Scientist: The target is a plasmid stabilization protein from Alphaproteobacteria, or possibly one domain of it: MADIIVSQQAEDDFERLWRTIALDNDDAADRLLRAINVKIERLRIFPEIGRARDDLRPGARGLVHGSYLILYEYDAARDVVTIVTVVEGMRDLDRLF

The starting binder is an antibody Fv: VH: QVQLQESGPGLVKPSETLSLTCTVSGFSVSGNDLHWVRQAPGKGLEWLGVINYNGRTNYNTPFTSRLTISVDTSKNQFSLKLSSVTAADTAVYYCARQLSQALLHWGQGTLVTVSS VL: EIVLTQSPDFQSVTPKEKVTITCRASQSVSIRLHWYQQKPDQSPKLLIKHADILNSGIPSRFSGSGSGTDFTLTINSLEAEDAATYYCQQSKSLPSTFGQGTKLEIK

Folding the sequences together gives this model.
Amino acid sequence: MADIIVSQQAEDDFERLWRTIALDNDDAADRLLRAINVKIERLRIFPEIGRARDDLRPGARGLVHGSYLILYEYDAARDVVTIVTVVEGMRDLDRLF
Amino acid sequence: QVQLQESGPGLVKPSETLSLTCTVSGFSVSGNDLHWVRQAPGKGLEWLGVINYNGRTNYNTPFTSRLTISVDTSKNQFSLKLSSVTAADTAVYYCARQLSQALLHWGQGTLVTVSS
Amino acid sequence: EIVLTQSPDFQSVTPKEKVTITCRASQSVSIRLHWYQQKPDQSPKLLIKHADILNSGIPSRFSGSGSGTDFTLTINSLEAEDAATYYCQQSKSLPSTFGQGTKLEIK
């Protein structure tokens, strides 16, 4: 099974998302993080199921949850998945270029 | 690299104020939830309090009259002051950064001994 | 204040065994329960957040379960480096609280 590393950028992105939703509803913020984590955990078994997103970042793959794109990389030689960032909507995608 | 480092006097006299500083790097003290936790020798972890990202503080009940947590954004530090200390306040003191409701990043801890 | 009670207080274990540690809350904490590992003379290290989410870089032999009042930390195949004290912590209600700790030793 692949190891999962969450980058500092992705940790900061998850915190920002949590805080934004928690202003209105703490339980909804918790449920979003948990739902995203369920998708991330599948990468331990299926590290290449994410759609290739070389258009955003060379070597990257993406998982989609609602309006969120979880951008990750898979190092097959080390069997390591790195969660690079979480972006919301088309507006956030433009910042990657 | 995210890092937190506690500093301050290792020895404090009874009835005086214990004063510690946590110096952080890899993130800004502003916009973060920052905690103090202590551990008496041979004992478990005791939560002391938090200063949240908007500057609001919350202290554990036994400490509400003695504890102050504050930030200094210009030095990228946050601090603890505990007044009127006794031998019961002897402990290792940790600063910690909260992410996703959990204490993800911890300082290495500093032992403070309260003794005459 | 929400009291967290861990069980057992101490356990001596053989490598490769499955280890289960429990944490019971005096009232519901939903899923806002977190697990930490602390080795002698070291800072606590986050293992599991929100009852069952493995922290970055933590080996998959660690797992968590539960919600509400009853929570479990499981180490599926103990390794020698897992000898440590384990704490649960709730972040549902202020003041935040820790369990009393569970010390694991290697036989």

Where does it sit?

Colleague: Mostly on helices. Numbering sequentially along each chain, VH meets the target from Gln8 to Arg19. VL covers Asp26 to Asn37 and also reaches Glu11 and a strand at Ile4 to Val6. All structures and outcomes here are computed, not measured in the lab.

Scientist: The first trial is VL Ile53 to Leu, in CDR-L2. What happens?

Colleague: It is predicted to bind worse than the start. Ile53 rests against target Asn37, but the leucine variant has no reliable pose, so contacts cannot explain the loss.

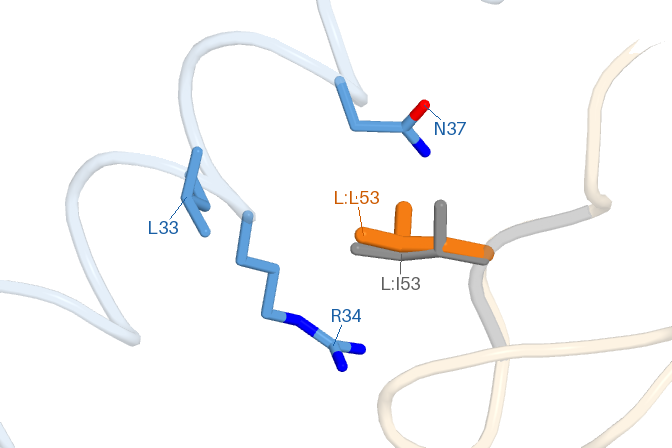
VL Ile53 to Leu, overlaid on the earlier pose, with the old side chain gray, the new one orange, and target Leu33, Arg34 and Asn37 blue. These views use one predicted model apiece and draw its polar contacts as dashes; the text goes by what most predictions agree on, which may be fewer bonds.

Scientist: And VH Ser100 to Asp, in CDR-H3?

Colleague: That is predicted to destabilize the complex greatly. The serine's backbone hydrogen-bonds to target Glu15. The variant's placement is uncertain, but a carboxylate there would probably repel that glutamate.

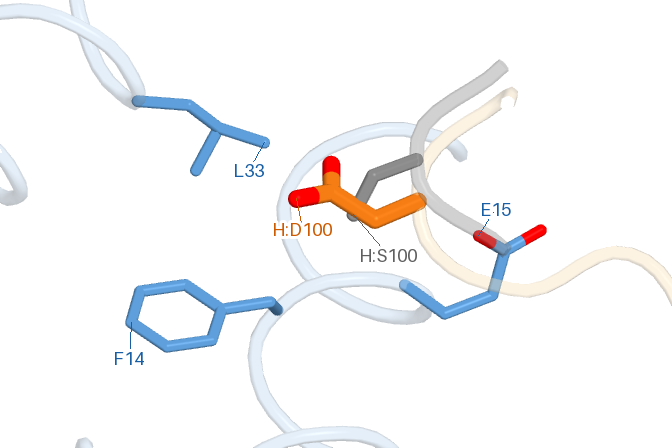
VH Ser100 to Asp, with target Phe14, Glu15 and Leu33.

Scientist: What about VH Leu104 to Glu, in the same loop?

Colleague: It is far less likely to bind, by the model. Leu104 lies against target Glu11. No dependable pose emerges, though the substitution plausibly trades that packing for repulsion between acids.

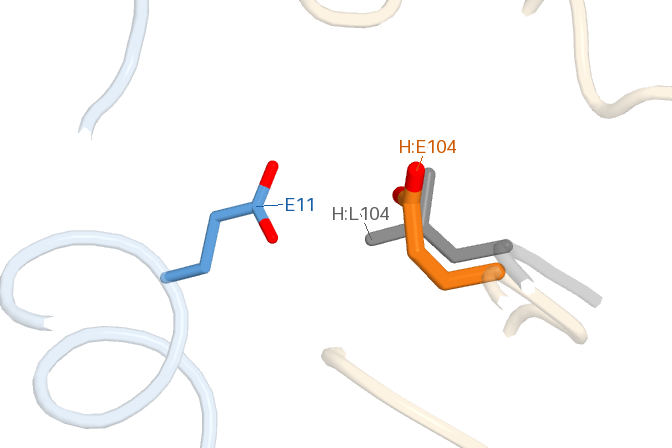
VH Leu104 to Glu, with target Glu11.

Scientist: How does VH Gln101 to Met fare, also in CDR-H3?

Colleague: It is predicted to bind worse. Gln101 leans on target Trp18. Methionine often suits aromatic rings, but this variant cannot be placed reliably, and the cause is unclear.

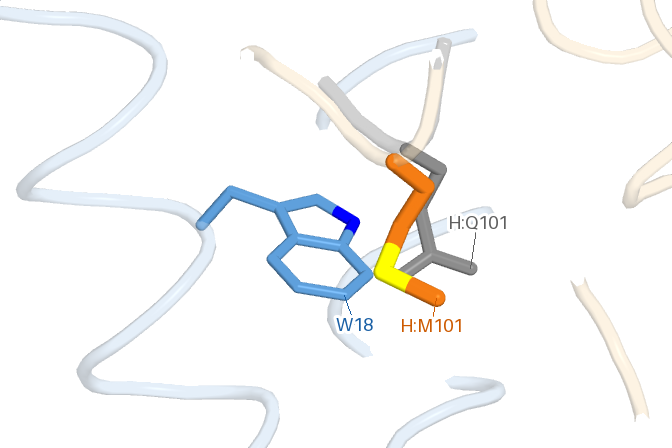
VH Gln101 to Met, with target Trp18.

Scientist: What does VL Ile53 to Asn do?

Colleague: It is predicted to destabilize the complex. An amide could in principle hydrogen-bond to target Asn37, but there is no trustworthy pose to show it. Losing isoleucine's nonpolar surface may be the cost.

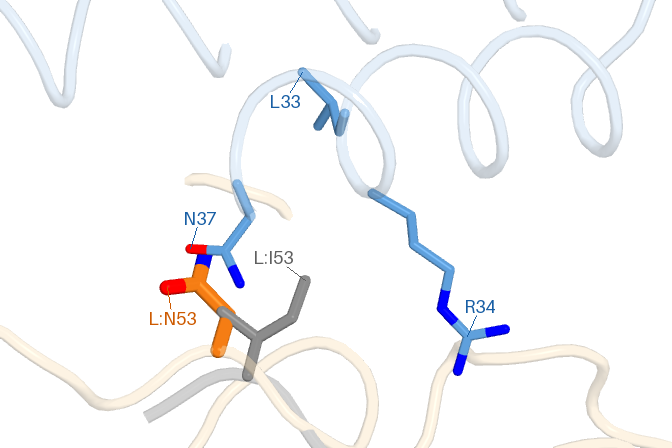
VL Ile53 to Asn, with target Leu33, Arg34 and Asn37.

Scientist: And VL Ser56 to Arg, in CDR-L2?

Colleague: By the model, binding is less likely. Ser56 nestles against target Val6 and hydrogen-bonds to its backbone. The new arrangement is unresolved, but arginine may be too long to fit so close to the strand.

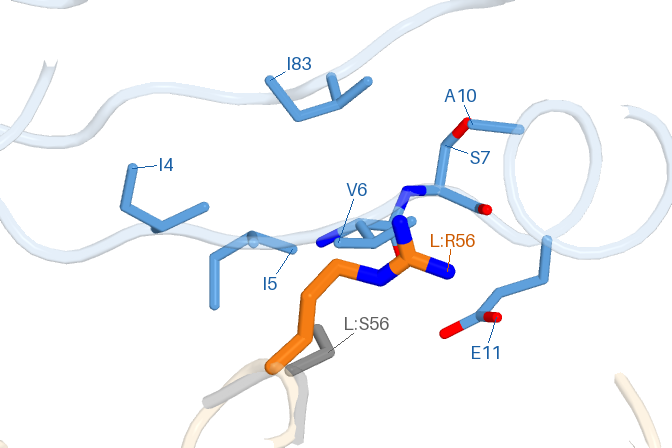
VL Ser56 to Arg, overlaid on the earlier pose, with target residues including Ile4, Ile5 and Val6.

Scientist: What comes of VH Gln101 to Phe?

Colleague: It is predicted to bind worse, so the start remains the running best. No firm pose shows ring stacking replacing glutamine's contact with target Trp18. Together with methionine, this suggests that hydrophobicity alone does not suit the position.

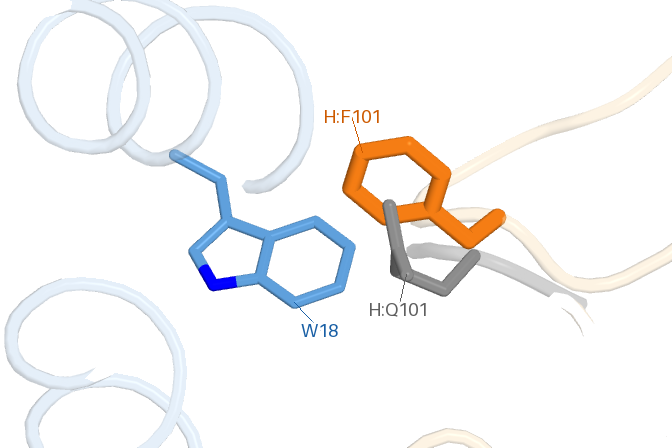
VH Gln101 to Phe, with target Trp18.

Scientist: How about VL Ile31 to Glu, in CDR-L1?

Colleague: It is predicted to bind far better and becomes the running best. Isoleucine touches target Asp30, whereas glutamate lies along target Arg34 and forms a salt bridge with it. That charge pairing probably drives the gain.

Elsewhere, VH His105 gains a hydrogen bond to target Gln8, VL His50 gains a backbone hydrogen bond with Arg34, and VL Ser56 meets Ile5. VL Arg32 loses its packing against target Asp26 but keeps the salt bridge.

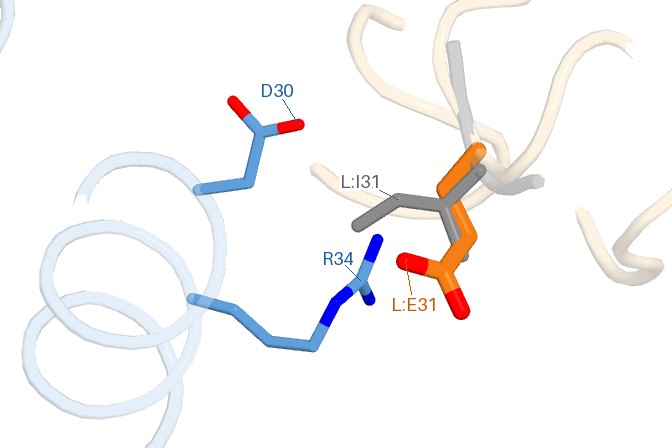
VL Ile31 to Glu, with target Asp30 and Arg34.

Scientist: With VL Glu31 in place, what does VL Ile53 to Met do?

Colleague: It is predicted to stabilize the complex and is carried forward. Methionine keeps the contact with target Asn37 and adds Arg34. Its flexible, unbranched chain may reach where leucine and asparagine cannot, although those trials lack Glu31, so the comparison is imperfect.

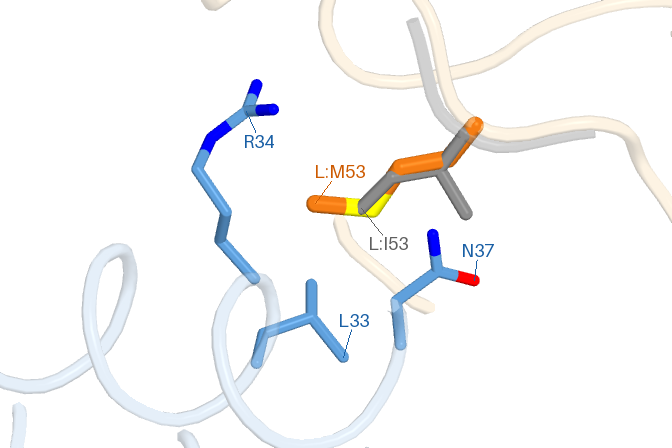
VL Ile53 to Met, with target Leu33, Arg34 and Asn37.

Scientist: And VH Arg97 to Asp, at the base of CDR-H3?

Colleague: Binding becomes much less likely, by the model. Arg97 forms a salt bridge with target Asp12. The variant has no settled pose, but reversing the charge presumably turns attraction into repulsion.

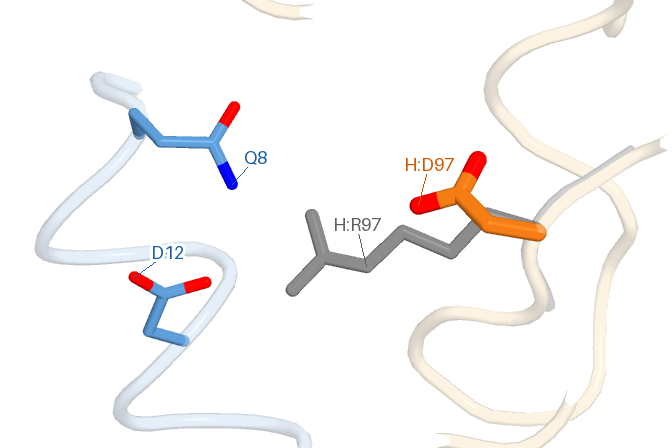
VH Arg97 to Asp, with target Gln8 and Asp12.

Scientist: What about VH Gln98 to Glu together with VH Gln101 to Arg, both in CDR-H3?

Colleague: The pair is predicted to bind better, and both join the running best. Position 98 has no consistent target contact before or after. Arg101 keeps the contact with target Trp18, possibly as a cation against the ring, despite the like charge of target Arg19 nearby.

VH Ser100 gains another hydrogen bond to target Glu15 and packs against Trp18. Target Gln8 now bonds to the VH Gly26 backbone instead of VH His105. VH Gly31 loses its backbone bond to Arg19, and VH Asp33 no longer sits near the like-charged Glu15. Neither substitution can be credited alone.

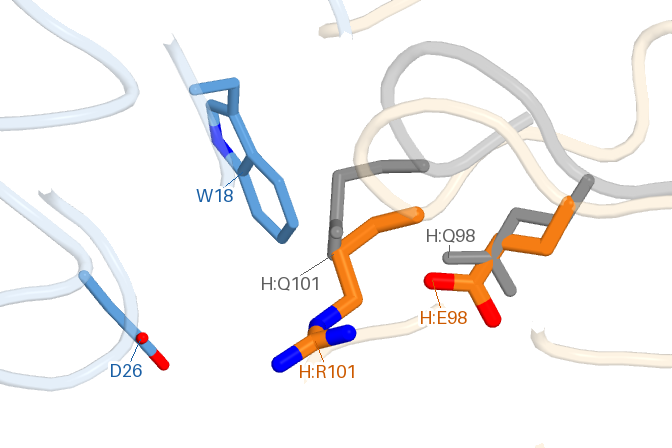
VH Gln98 to Glu and Gln101 to Arg, with target Trp18 and Asp26.

Scientist: How does VH Ser100 to Ile fare?

Colleague: Predicted binding is about the same, so serine stays. Isoleucine keeps the backbone bond to target Glu15 and packs against Phe14, Glu15, Trp18 and Leu33. Serine's side-chain hydrogen bond goes, as does the bond from VH Gly26 to target Gln8, so gains and losses may cancel. Unlike aspartate's charge, bulk seems tolerated.

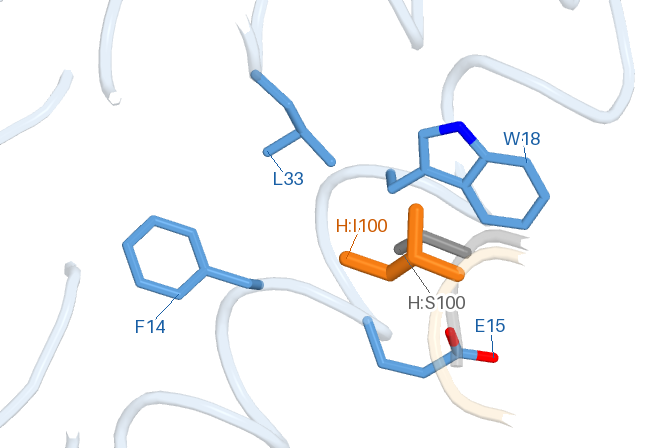
VH Ser100 to Ile, with target Phe14, Glu15, Trp18 and Leu33.

Scientist: And VL Leu54 to Ile with VL Ser56 to Val, in CDR-L2?

Colleague: Together they are predicted to destabilize the complex severely. Leu54 only grazes target Glu41 and Arg44, while Ser56 bonds to the Val6 backbone. Valine's lack of a hydroxyl may matter, but with two substitutions and no reliable pose, the blame cannot be assigned.

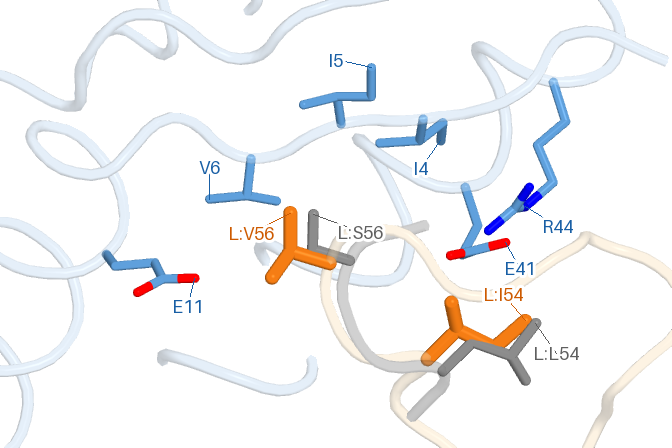
VL Leu54 to Ile and Ser56 to Val, with target residues including Val6, Glu41 and Arg44.

Scientist: What comes of VL Arg32 to Phe in CDR-L1, plus VL His50 to Gln in CDR-L2?

Colleague: That design is predicted to bind far worse. Arg32 forms salt bridges with target Asp26 and Asp30, and His50 has the backbone bond with Arg34. The new contacts are uncertain. Phenylalanine cannot form those bridges, a likely cost, though the trial does not isolate it.

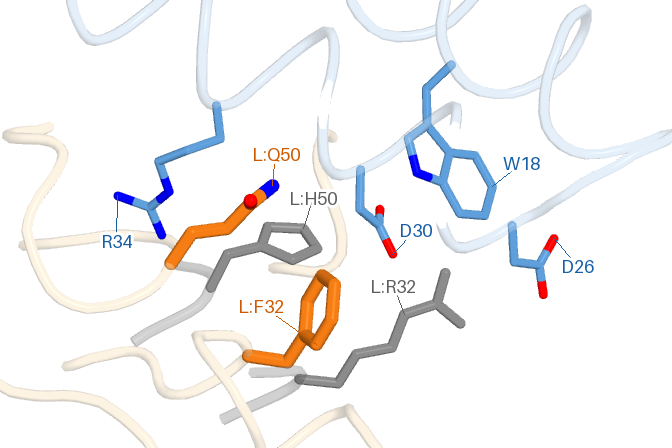
VL Arg32 to Phe and His50 to Gln, with target Trp18, Asp26, Asp30 and Arg34.

Scientist: How about VH Asp33 to Glu, in CDR-H1?

Colleague: It is about as likely to bind, by the model, so aspartate stays. Both acids form a salt bridge with target Arg19, and glutamate adds packing against it. The charge seems to work at either length.

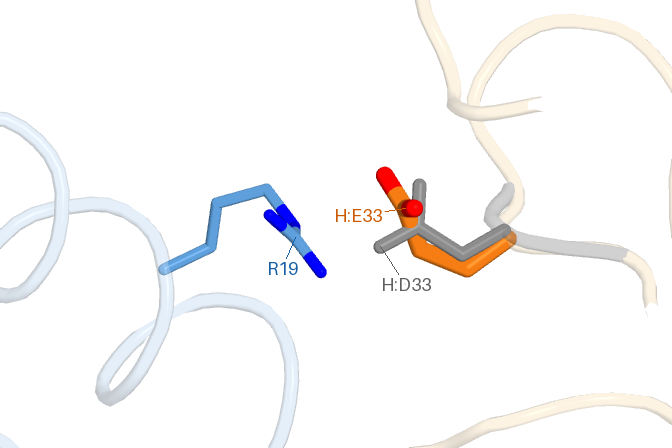
VH Asp33 to Glu, with target Arg19.

Scientist: And VL Asp52 to Ile with VL Ser56 to Asp, in CDR-L2?

Colleague: The pair is predicted to bind much worse. Isoleucine cannot keep Asp52's salt bridge with target Arg34, and aspartate may fit the Val6 backbone less well than serine. No convincing pose emerges, and either or both could be responsible.

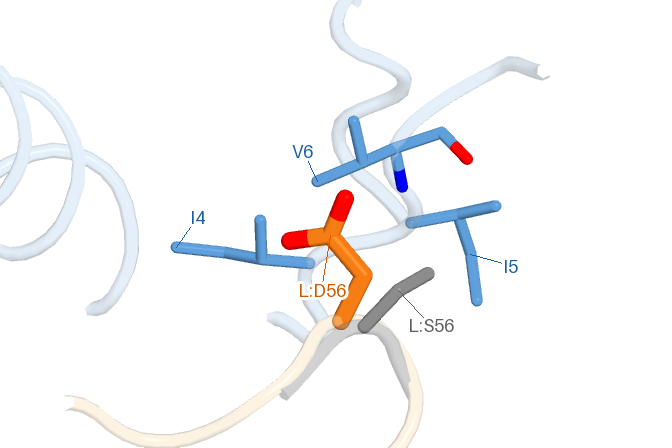
VL Ser56 to Asp, overlaid on the earlier pose, with target Ile4, Ile5 and Val6.

Scientist: Which design is best overall?

Colleague: The one carrying VL Ile31 to Glu, VL Ile53 to Met, VH Gln98 to Glu and VH Gln101 to Arg. It has a confidently modelled interface and is predicted to bind far better than the start: VH: QVQLQESGPGLVKPSETLSLTCTVSGFSVSGNDLHWVRQAPGKGLEWLGVINYNGRTNYNTPFTSRLTISVDTSKNQFSLKLSSVTAADTAVYYCARELSRALLHWGQGTLVTVSS VL: EIVLTQSPDFQSVTPKEKVTITCRASQSVSERLHWYQQKPDQSPKLLIKHADMLNSGIPSRFSGSGSGTDFTLTINSLEAEDAATYYCQQSKSLPSTFGQGTKLEIK

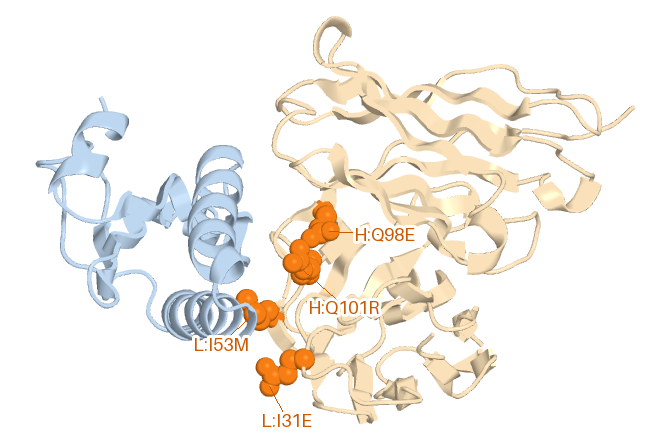
The whole final complex, with the target pale blue, the binder pale orange, and side chains that differ from the start as orange spheres.

Scientist: So what does this target want from a binder?

Colleague: The predictions favor locally matched charges. That means acids at VL 31 and 52 for target Arg34, and either acid at VH 33 for Arg19. It also means arginine at VH 97 for target Asp12, and probably at VL 32 for Asp26 and Asp30.

For packing, they favor flexible VL Met53 across target Leu33, Arg34 and Asn37, and VH Leu104 against Glu11. VH Arg101 suits Trp18, at least alongside VH Glu98, and VH 100 accepts serine or isoleucine. At the target's strand, they favor small, polar VL Ser56, next to the backbone bond from VL Gly57 to Ile4.

They argue against acids at VH 97, 100 and 104, which face the target's Asp12, Glu15 and Glu11. They also disfavor methionine or phenylalanine at VH 101, leucine or asparagine at VL 53, and arginine at VL 56.